# Nanobody design against a Cyanobacteriota DUF3143 domain-containing protein

Target sequence: MNFPSADTPLYNHPLPLIEEWLDNLGCKQDPEELHCWSIETPQWQAKIALDVEEITVSYLNAGDNNGDLTRSFPYSLSREDIEAAVFSGP

Starting nanobody, numbered sequentially along the chain: QVQLQESGGGLVQAGGSLRLSCAASGRTSSLNNMGWFRQAPGKEREFVATVNWGDGNTVYADFVKGRFTLSRDNAKNMVYLQMNSLKPEDTAVYYCGAKSYHASSYHRELYDYWGQGTQVTVSS

Backbone model:
Amino acid sequence: MNFPSADTPLYNHPLPLIEEWLDNLGCKQDPEELHCWSIETPQWQAKIALDVEEITVSYLNAGDNNGDLTRSFPYSLSREDIEAAVFSGP
Amino acid sequence: QVQLQESGGGLVQAGGSLRLSCAASGRTSSLNNMGWFRQAPGKEREFVATVNWGDGNTVYADFVKGRFTLSRDNAKNMVYLQMNSLKPEDTAVYYCGAKSYHASSYHRELYDYWGQGTQVTVSS
């Protein structure tokens, strides 16, 4: 129920809390690929993957030649750092 | 987009000094932090020093121990690293890095913009 402090490394969050965190930020879980999430804002849209050793974000059509721009962050970073890095957009 | 360009590297004897410069261009109004990292052969890129655009606060790695001073010229979007009392252990490629969002200032993974690096070699 209660989140660890925002400066806690993401790997110290149980998976249900990570999922709640993404849901609270407006992300939607893919019902067929449970580690995959998506978000759409007025300015950008992205797919987020909870991979084994890192969280990966792909900002759609934000890269070269209208390709995707992909960034990855280790789970050793704090929740607040990953939140700032991912949800600031491409 | 932000582009970063380093200068000022070179060969110097132990105990000597060098001054590194980094110029930022492009969409610089959104920058949160700008600073320096370094990478010796076979090692990870490690934090040296950074300055916050908003409040001017500087943060230094512990190994600096007062030997390096970071300064900036806000009007020119420049940061400078004055390196004094250089040791052979300071030999590395020095990279200017920048990020545009509020987050921890010393993790290399949070910096999105990087220069090409400038070599600093400190001989005994």

All structures and binding outcomes here are computed predictions, not experimental measurements.

## H107W

H107W is predicted to weaken binding. The nanobody's H107, in CDR3, rests against target L77, whereas the tryptophan variant cannot be placed reliably on the target. The larger ring may be too bulky for this spot.

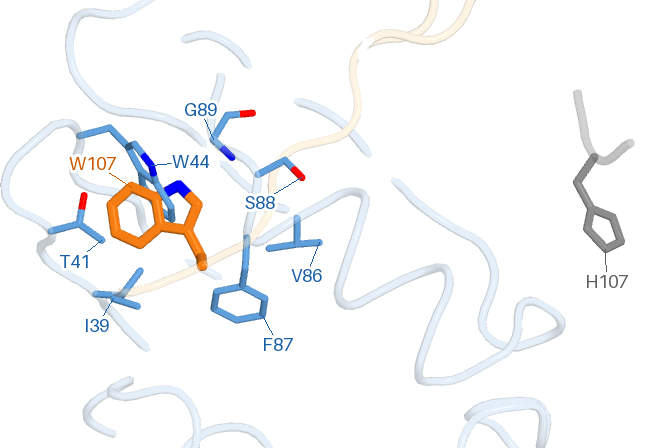
H107W overlaid on the parent pose near target W44, V86 and F87, with the old side chain gray, the new one orange and target residues blue. Dashes in these pictures mark polar contacts in a single prediction; the text counts only contacts that most of the models share.

## Y101M

Y101M is expected to hurt binding greatly. In CDR3, Y101 lies across the target's helical residues A84, A85 and S88, and methionine leaves the binding pose uncertain. A flat ring probably covers these small side chains better than a flexible chain does.

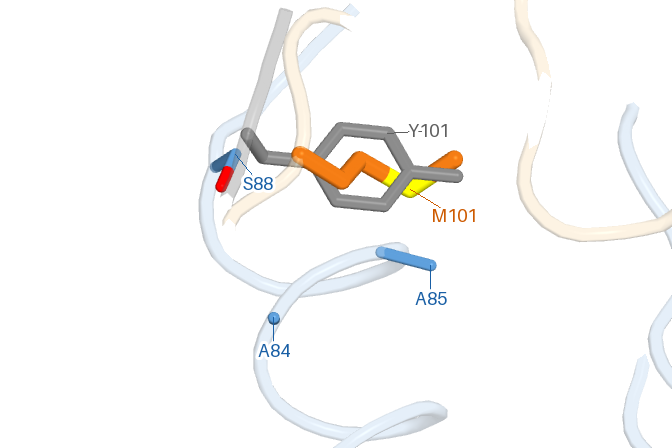
Y101M overlaid on the parent pose, with target A84, A85 and S88.

## S104R

S104R comes out far behind in the prediction. S104, also in CDR3, hydrogen-bonds to target D81, including through the backbone. Arginine could in principle pair with that acid, but no dependable pose emerges, suggesting that a long side chain fits poorly.

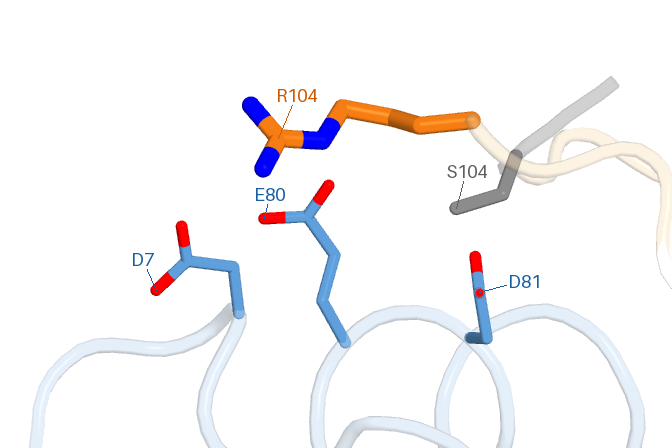
S104R with target D7, E80 and D81.

## K99R + Y101F

The predicted effect of K99R + Y101F is positive, and this variant becomes the parent sequence. CDR3 position 99 has no lasting target contact with either side chain. F101 covers target A84, A85 and S88 as tyrosine did, without the hydroxyl. Nearby, the nanobody gains hydrogen bonds from S104 to target E80 and from S105 to target D81. These may explain the gain, but neither mutation can be credited alone.

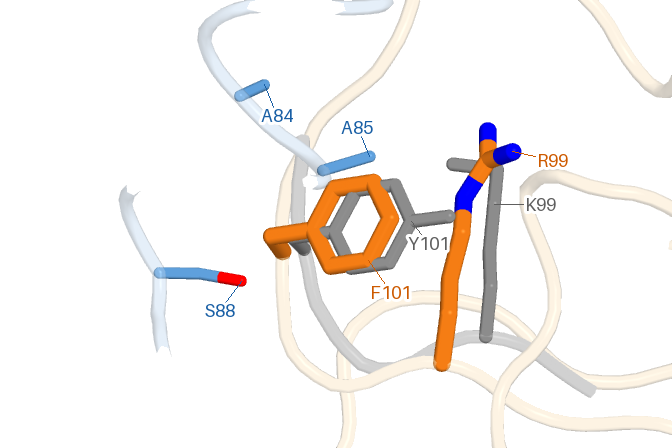
K99R + Y101F with target A84, A85 and S88.

## F101Y + S104R

F101Y + S104R is predicted to bind worse than the parent sequence. The ring at 101 keeps target A85 but trades A84 and S88 for R71 and F73. R104 retains the backbone hydrogen bond to target D81 and leans against E80 instead of bonding to it. New interactions, including a salt bridge from nanobody R27 to target D64, apparently do not compensate.

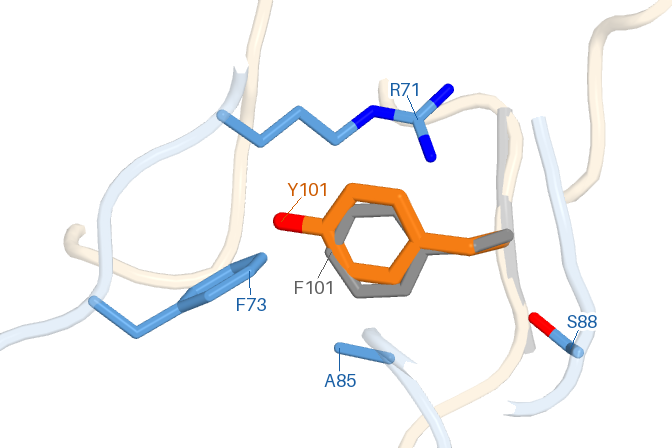
F101Y with the old binder overlaid on the new pose, near target R71, F73, A85 and S88.

## S104A

S104A is predicted to weaken binding sharply. Serine here hydrogen-bonds to target E80 and, through the backbone, to D81; with alanine the complex is no longer well defined. Since alanine is also small, serine's polarity or its influence on loop shape probably matters as well as its size.

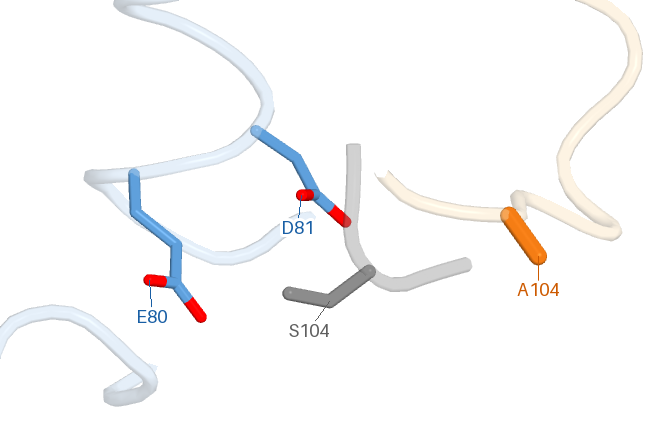
S104A overlaid on the parent pose, with target E80 and D81.

## S105G

With S105G, the predicted effect is strongly negative. CDR3 residue S105 engages target D81 through side-chain and backbone hydrogen bonds. Glycine removes the hydroxyl and may loosen the loop, and the model finds no convincing placement.

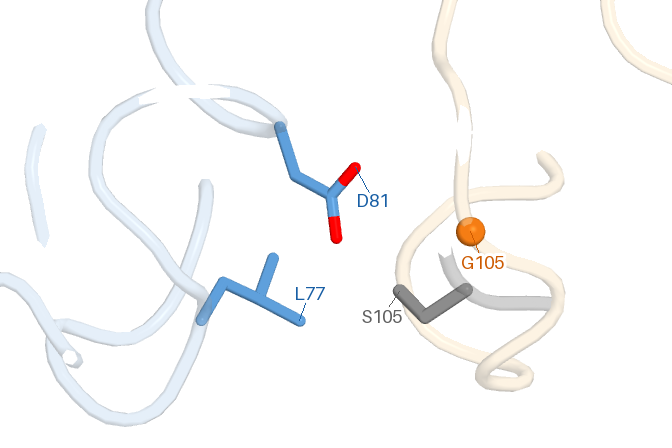
S105G with target L77 and D81.

## F101T + L110R

F101T + L110R is expected to hurt considerably. The variant gives up both the ring over target A84, A85 and S88 and the CDR3 leucine that sits against target L77 and D81. Its pose is unresolved, and either loss of hydrophobic surface could be responsible.

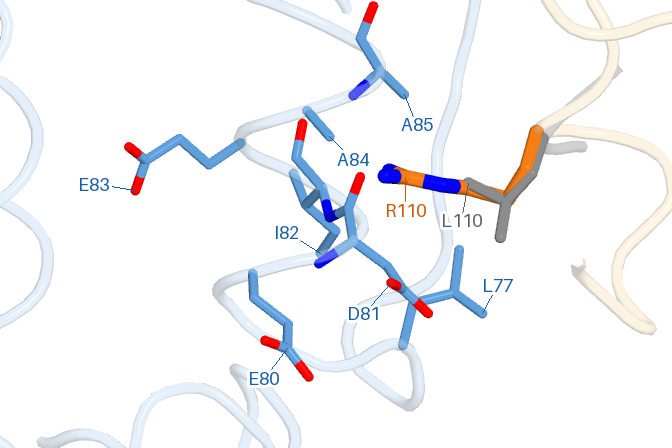
L110R overlaid on the parent pose, near target L77, D81 and A85.

## D112P

D112P comes out ahead in the prediction and is carried forward. D112, late in CDR3, forms a salt bridge with target R71, which proline only grazes. The contacts do not explain the gain, though proline may hold the loop in a favorable shape.

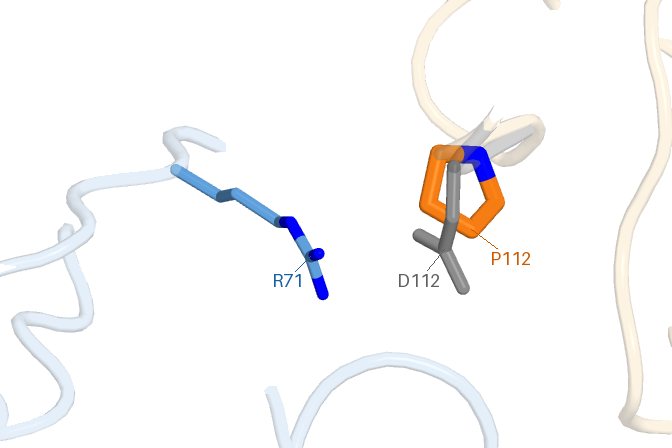
D112P with target R71.

## H107S

H107S is predicted to bind better and joins the parent sequence. Serine makes only marginal contact with target L77, where histidine rested, and nanobody E109 now also reaches target F73. S104 and S105 lose side-chain hydrogen bonds to target D81 but keep their backbone ones. Taken with H107W, this suggests that less bulk at 107 lets the loop settle more comfortably.

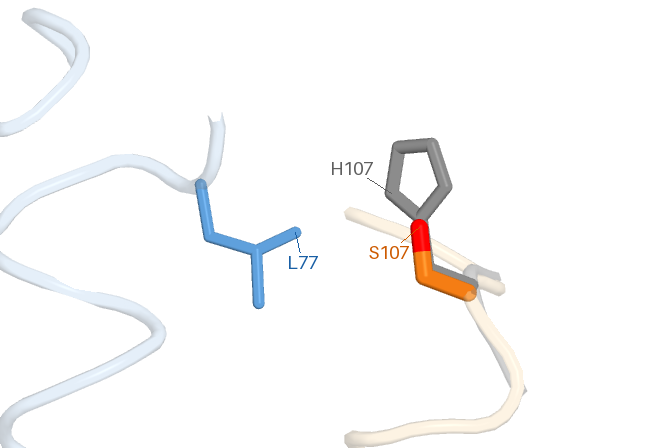
H107S with target L77.

## S105D + E109D

S105D + E109D falls far behind in the prediction, with no trustworthy pose. One mutation puts an acid where the nanobody backbone binds target D81. The other shortens the CDR3 glutamate lying along target strand residues F73 and P74. This variant cannot separate their effects.

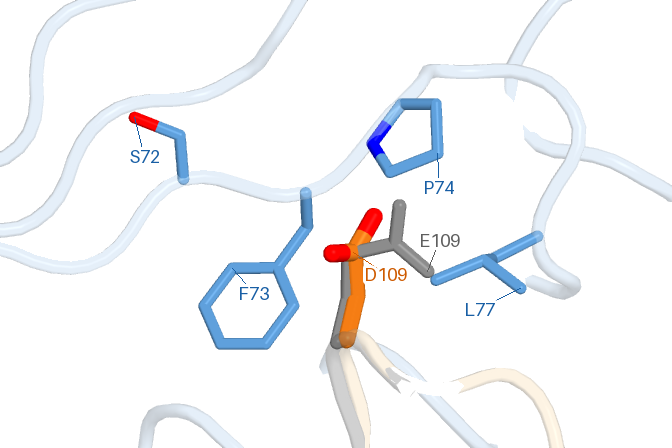
E109D overlaid on the parent pose, with target S72, F73, P74 and L77.

## S105D

S105D alone is also predicted to bind far worse. The serine's backbone bonds to target D81, and aspartate again leaves the pose undetermined, plausibly because the acids repel. This mutation could account for the preceding result without any contribution from E109D.

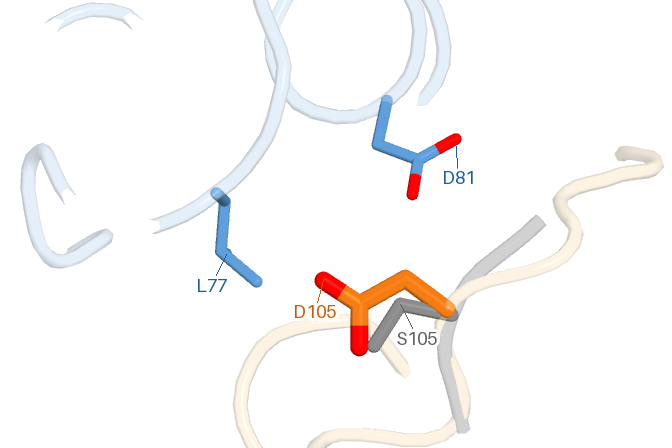
S105D overlaid on the parent pose, with target L77 and D81.

## N32Y

N32Y leaves predicted binding about the same, so the parent sequence stays. Neither asparagine nor tyrosine at this CDR1 position engages the target consistently. Nanobody E109 loses its contact with target F73, at little apparent cost.

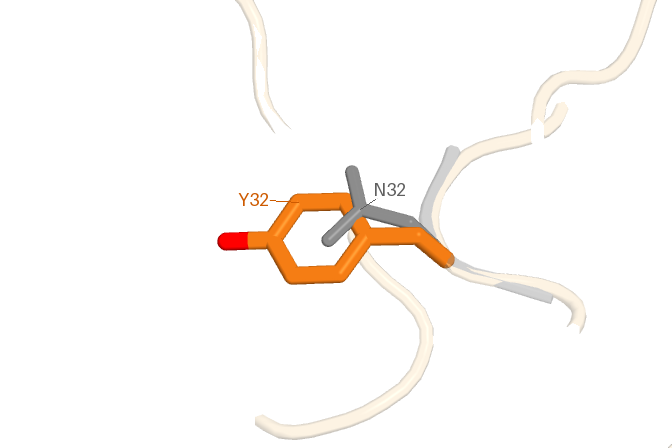
N32Y, with no target residue close enough to be drawn.

## S104A + E109D

The predicted effect of S104A + E109D is heavily negative. In the parent sequence, S104 bonds to target D81 through the backbone and E109 lies along target F73 and P74; the variant has no reliable pose. S104A was already unfavorable by itself in an earlier parent sequence, so the role of E109D remains unclear.

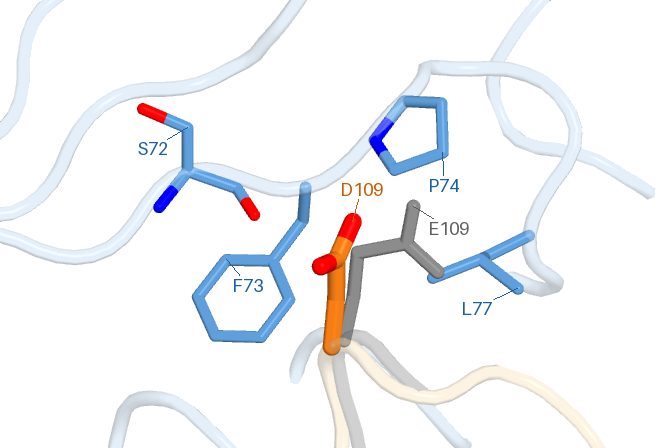
E109D overlaid on the parent pose, with target S72, F73, P74 and L77.

## A103V + P112E

A103V + P112E is predicted to weaken binding greatly. Valine at CDR3 position 103 touches target D81 as alanine does, and E112 restores a salt bridge to target R71, but the pose shifts. Nanobody F101 leaves target A84 and S88 for R71 and F73, and S105 loses its backbone bond to D81, although S104 gains a hydrogen bond there. Either the branched valine or the replacement of proline could displace the loop.

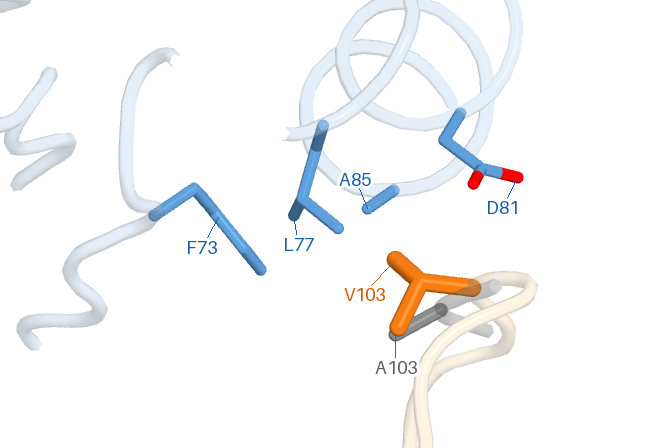
A103V with the old binder overlaid on the new pose, near target F73, L77, D81 and A85.

## E109L

E109L is expected to hurt binding substantially. Leucine keeps the contact with target P74 but loses F73, while nanobody S104 gains a hydrogen bond to target D81. The contacts explain this poorly, since N32Y loses the same F73 contact with little predicted effect. Glutamate's length or charge may matter.

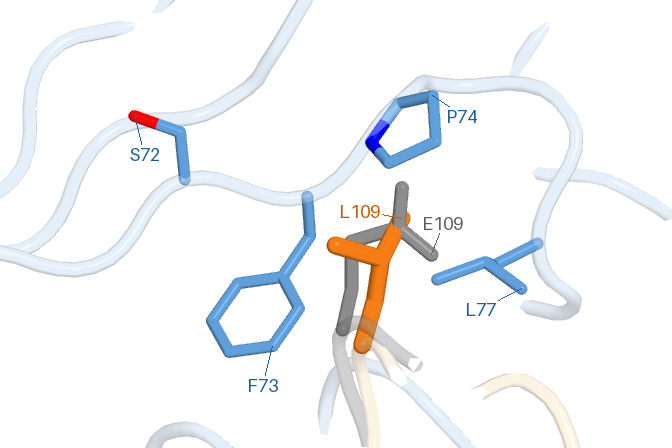
E109L with target S72, F73, P74 and L77.

## F101I

F101I comes out far behind the parent sequence in the prediction. Isoleucine still meets target A84 and A85 but no longer reaches S88, and an added hydrogen bond from nanobody S104 to target D81 does not offset the change. As with methionine, hydrophobicity alone seems a poor substitute for a broad ring.

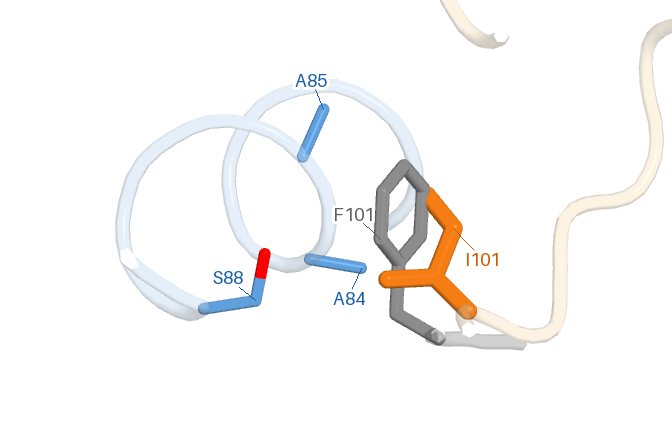
F101I with target A84, A85 and S88.

## S104F + S105W

S104F + S105W is predicted to bind much worse. Large aromatics replace the serines whose backbones bond to target D81, and the nanobody has no clear placement. The rings probably crowd this close polar contact, though their individual effects are unknown.

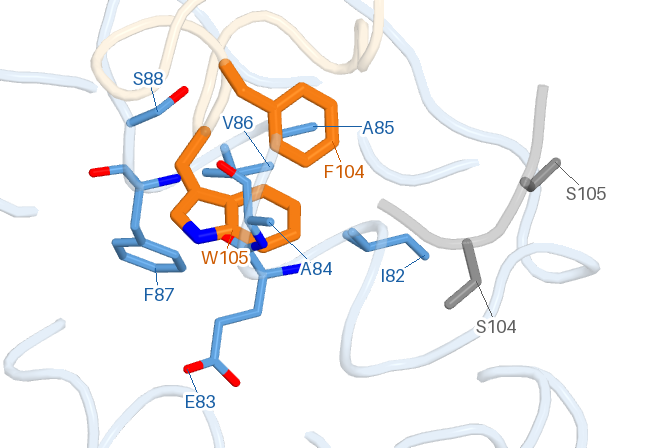
S104F + S105W overlaid on the parent pose, near target A84, A85, F87 and S88.

## Final design

The best design carries K99R + Y101F + H107S + D112P, all in CDR3. It is predicted to bind far better than the starting nanobody, with a confidently modelled interface.

Final sequence: QVQLQESGGGLVQAGGSLRLSCAASGRTSSLNNMGWFRQAPGKEREFVATVNWGDGNTVYADFVKGRFTLSRDNAKNMVYLQMNSLKPEDTAVYYCGARSFHASSYSRELYPYWGQGTQVTVSS

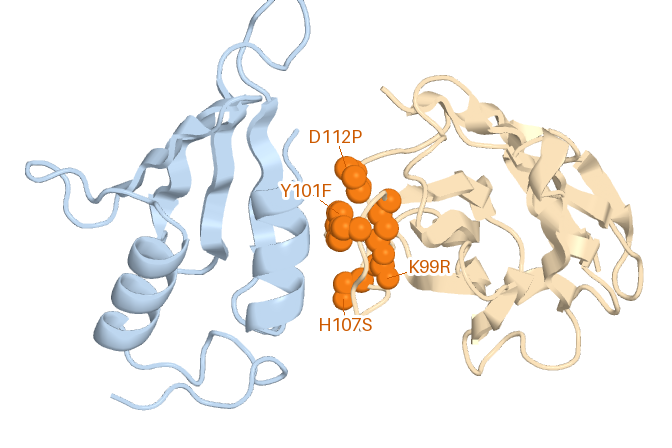
The final complex, with the target pale blue, the nanobody pale orange and side chains that differ from the start as orange spheres.

## What the target wants from a binder

The predictions favor a CDR3 that lies along the target helix bearing D81, A84, A85 and S88 and extends to F73, P74 and L77. Nanobody position 101 does best with an aromatic ring over A84, A85 and S88. Phenylalanine is retained, although its advantage over tyrosine is never isolated from other mutations.

Around target D81, the predictions favor serines at nanobody positions 104 and 105, bonding through their backbones, with a small A103 alongside. Nanobody E109 covers target F73 and P74, and L110 supplies a hydrophobic side chain against target F73, L77 and D81. Neither A103 nor L110 is varied alone, so their requirements are less certain. At the edge of the interface, serine at 107 and proline at 112 are expected to help despite making little contact.

The predictions argue against methionine or isoleucine at 101, alanine or arginine at 104, glycine or aspartate at 105, paired aromatics at 104 and 105, tryptophan at 107 and leucine at 109. A salt bridge to target R71 appears dispensable, and variants that gain new contacts while moving the ring at 101 off A84 and S88 come out behind in the prediction.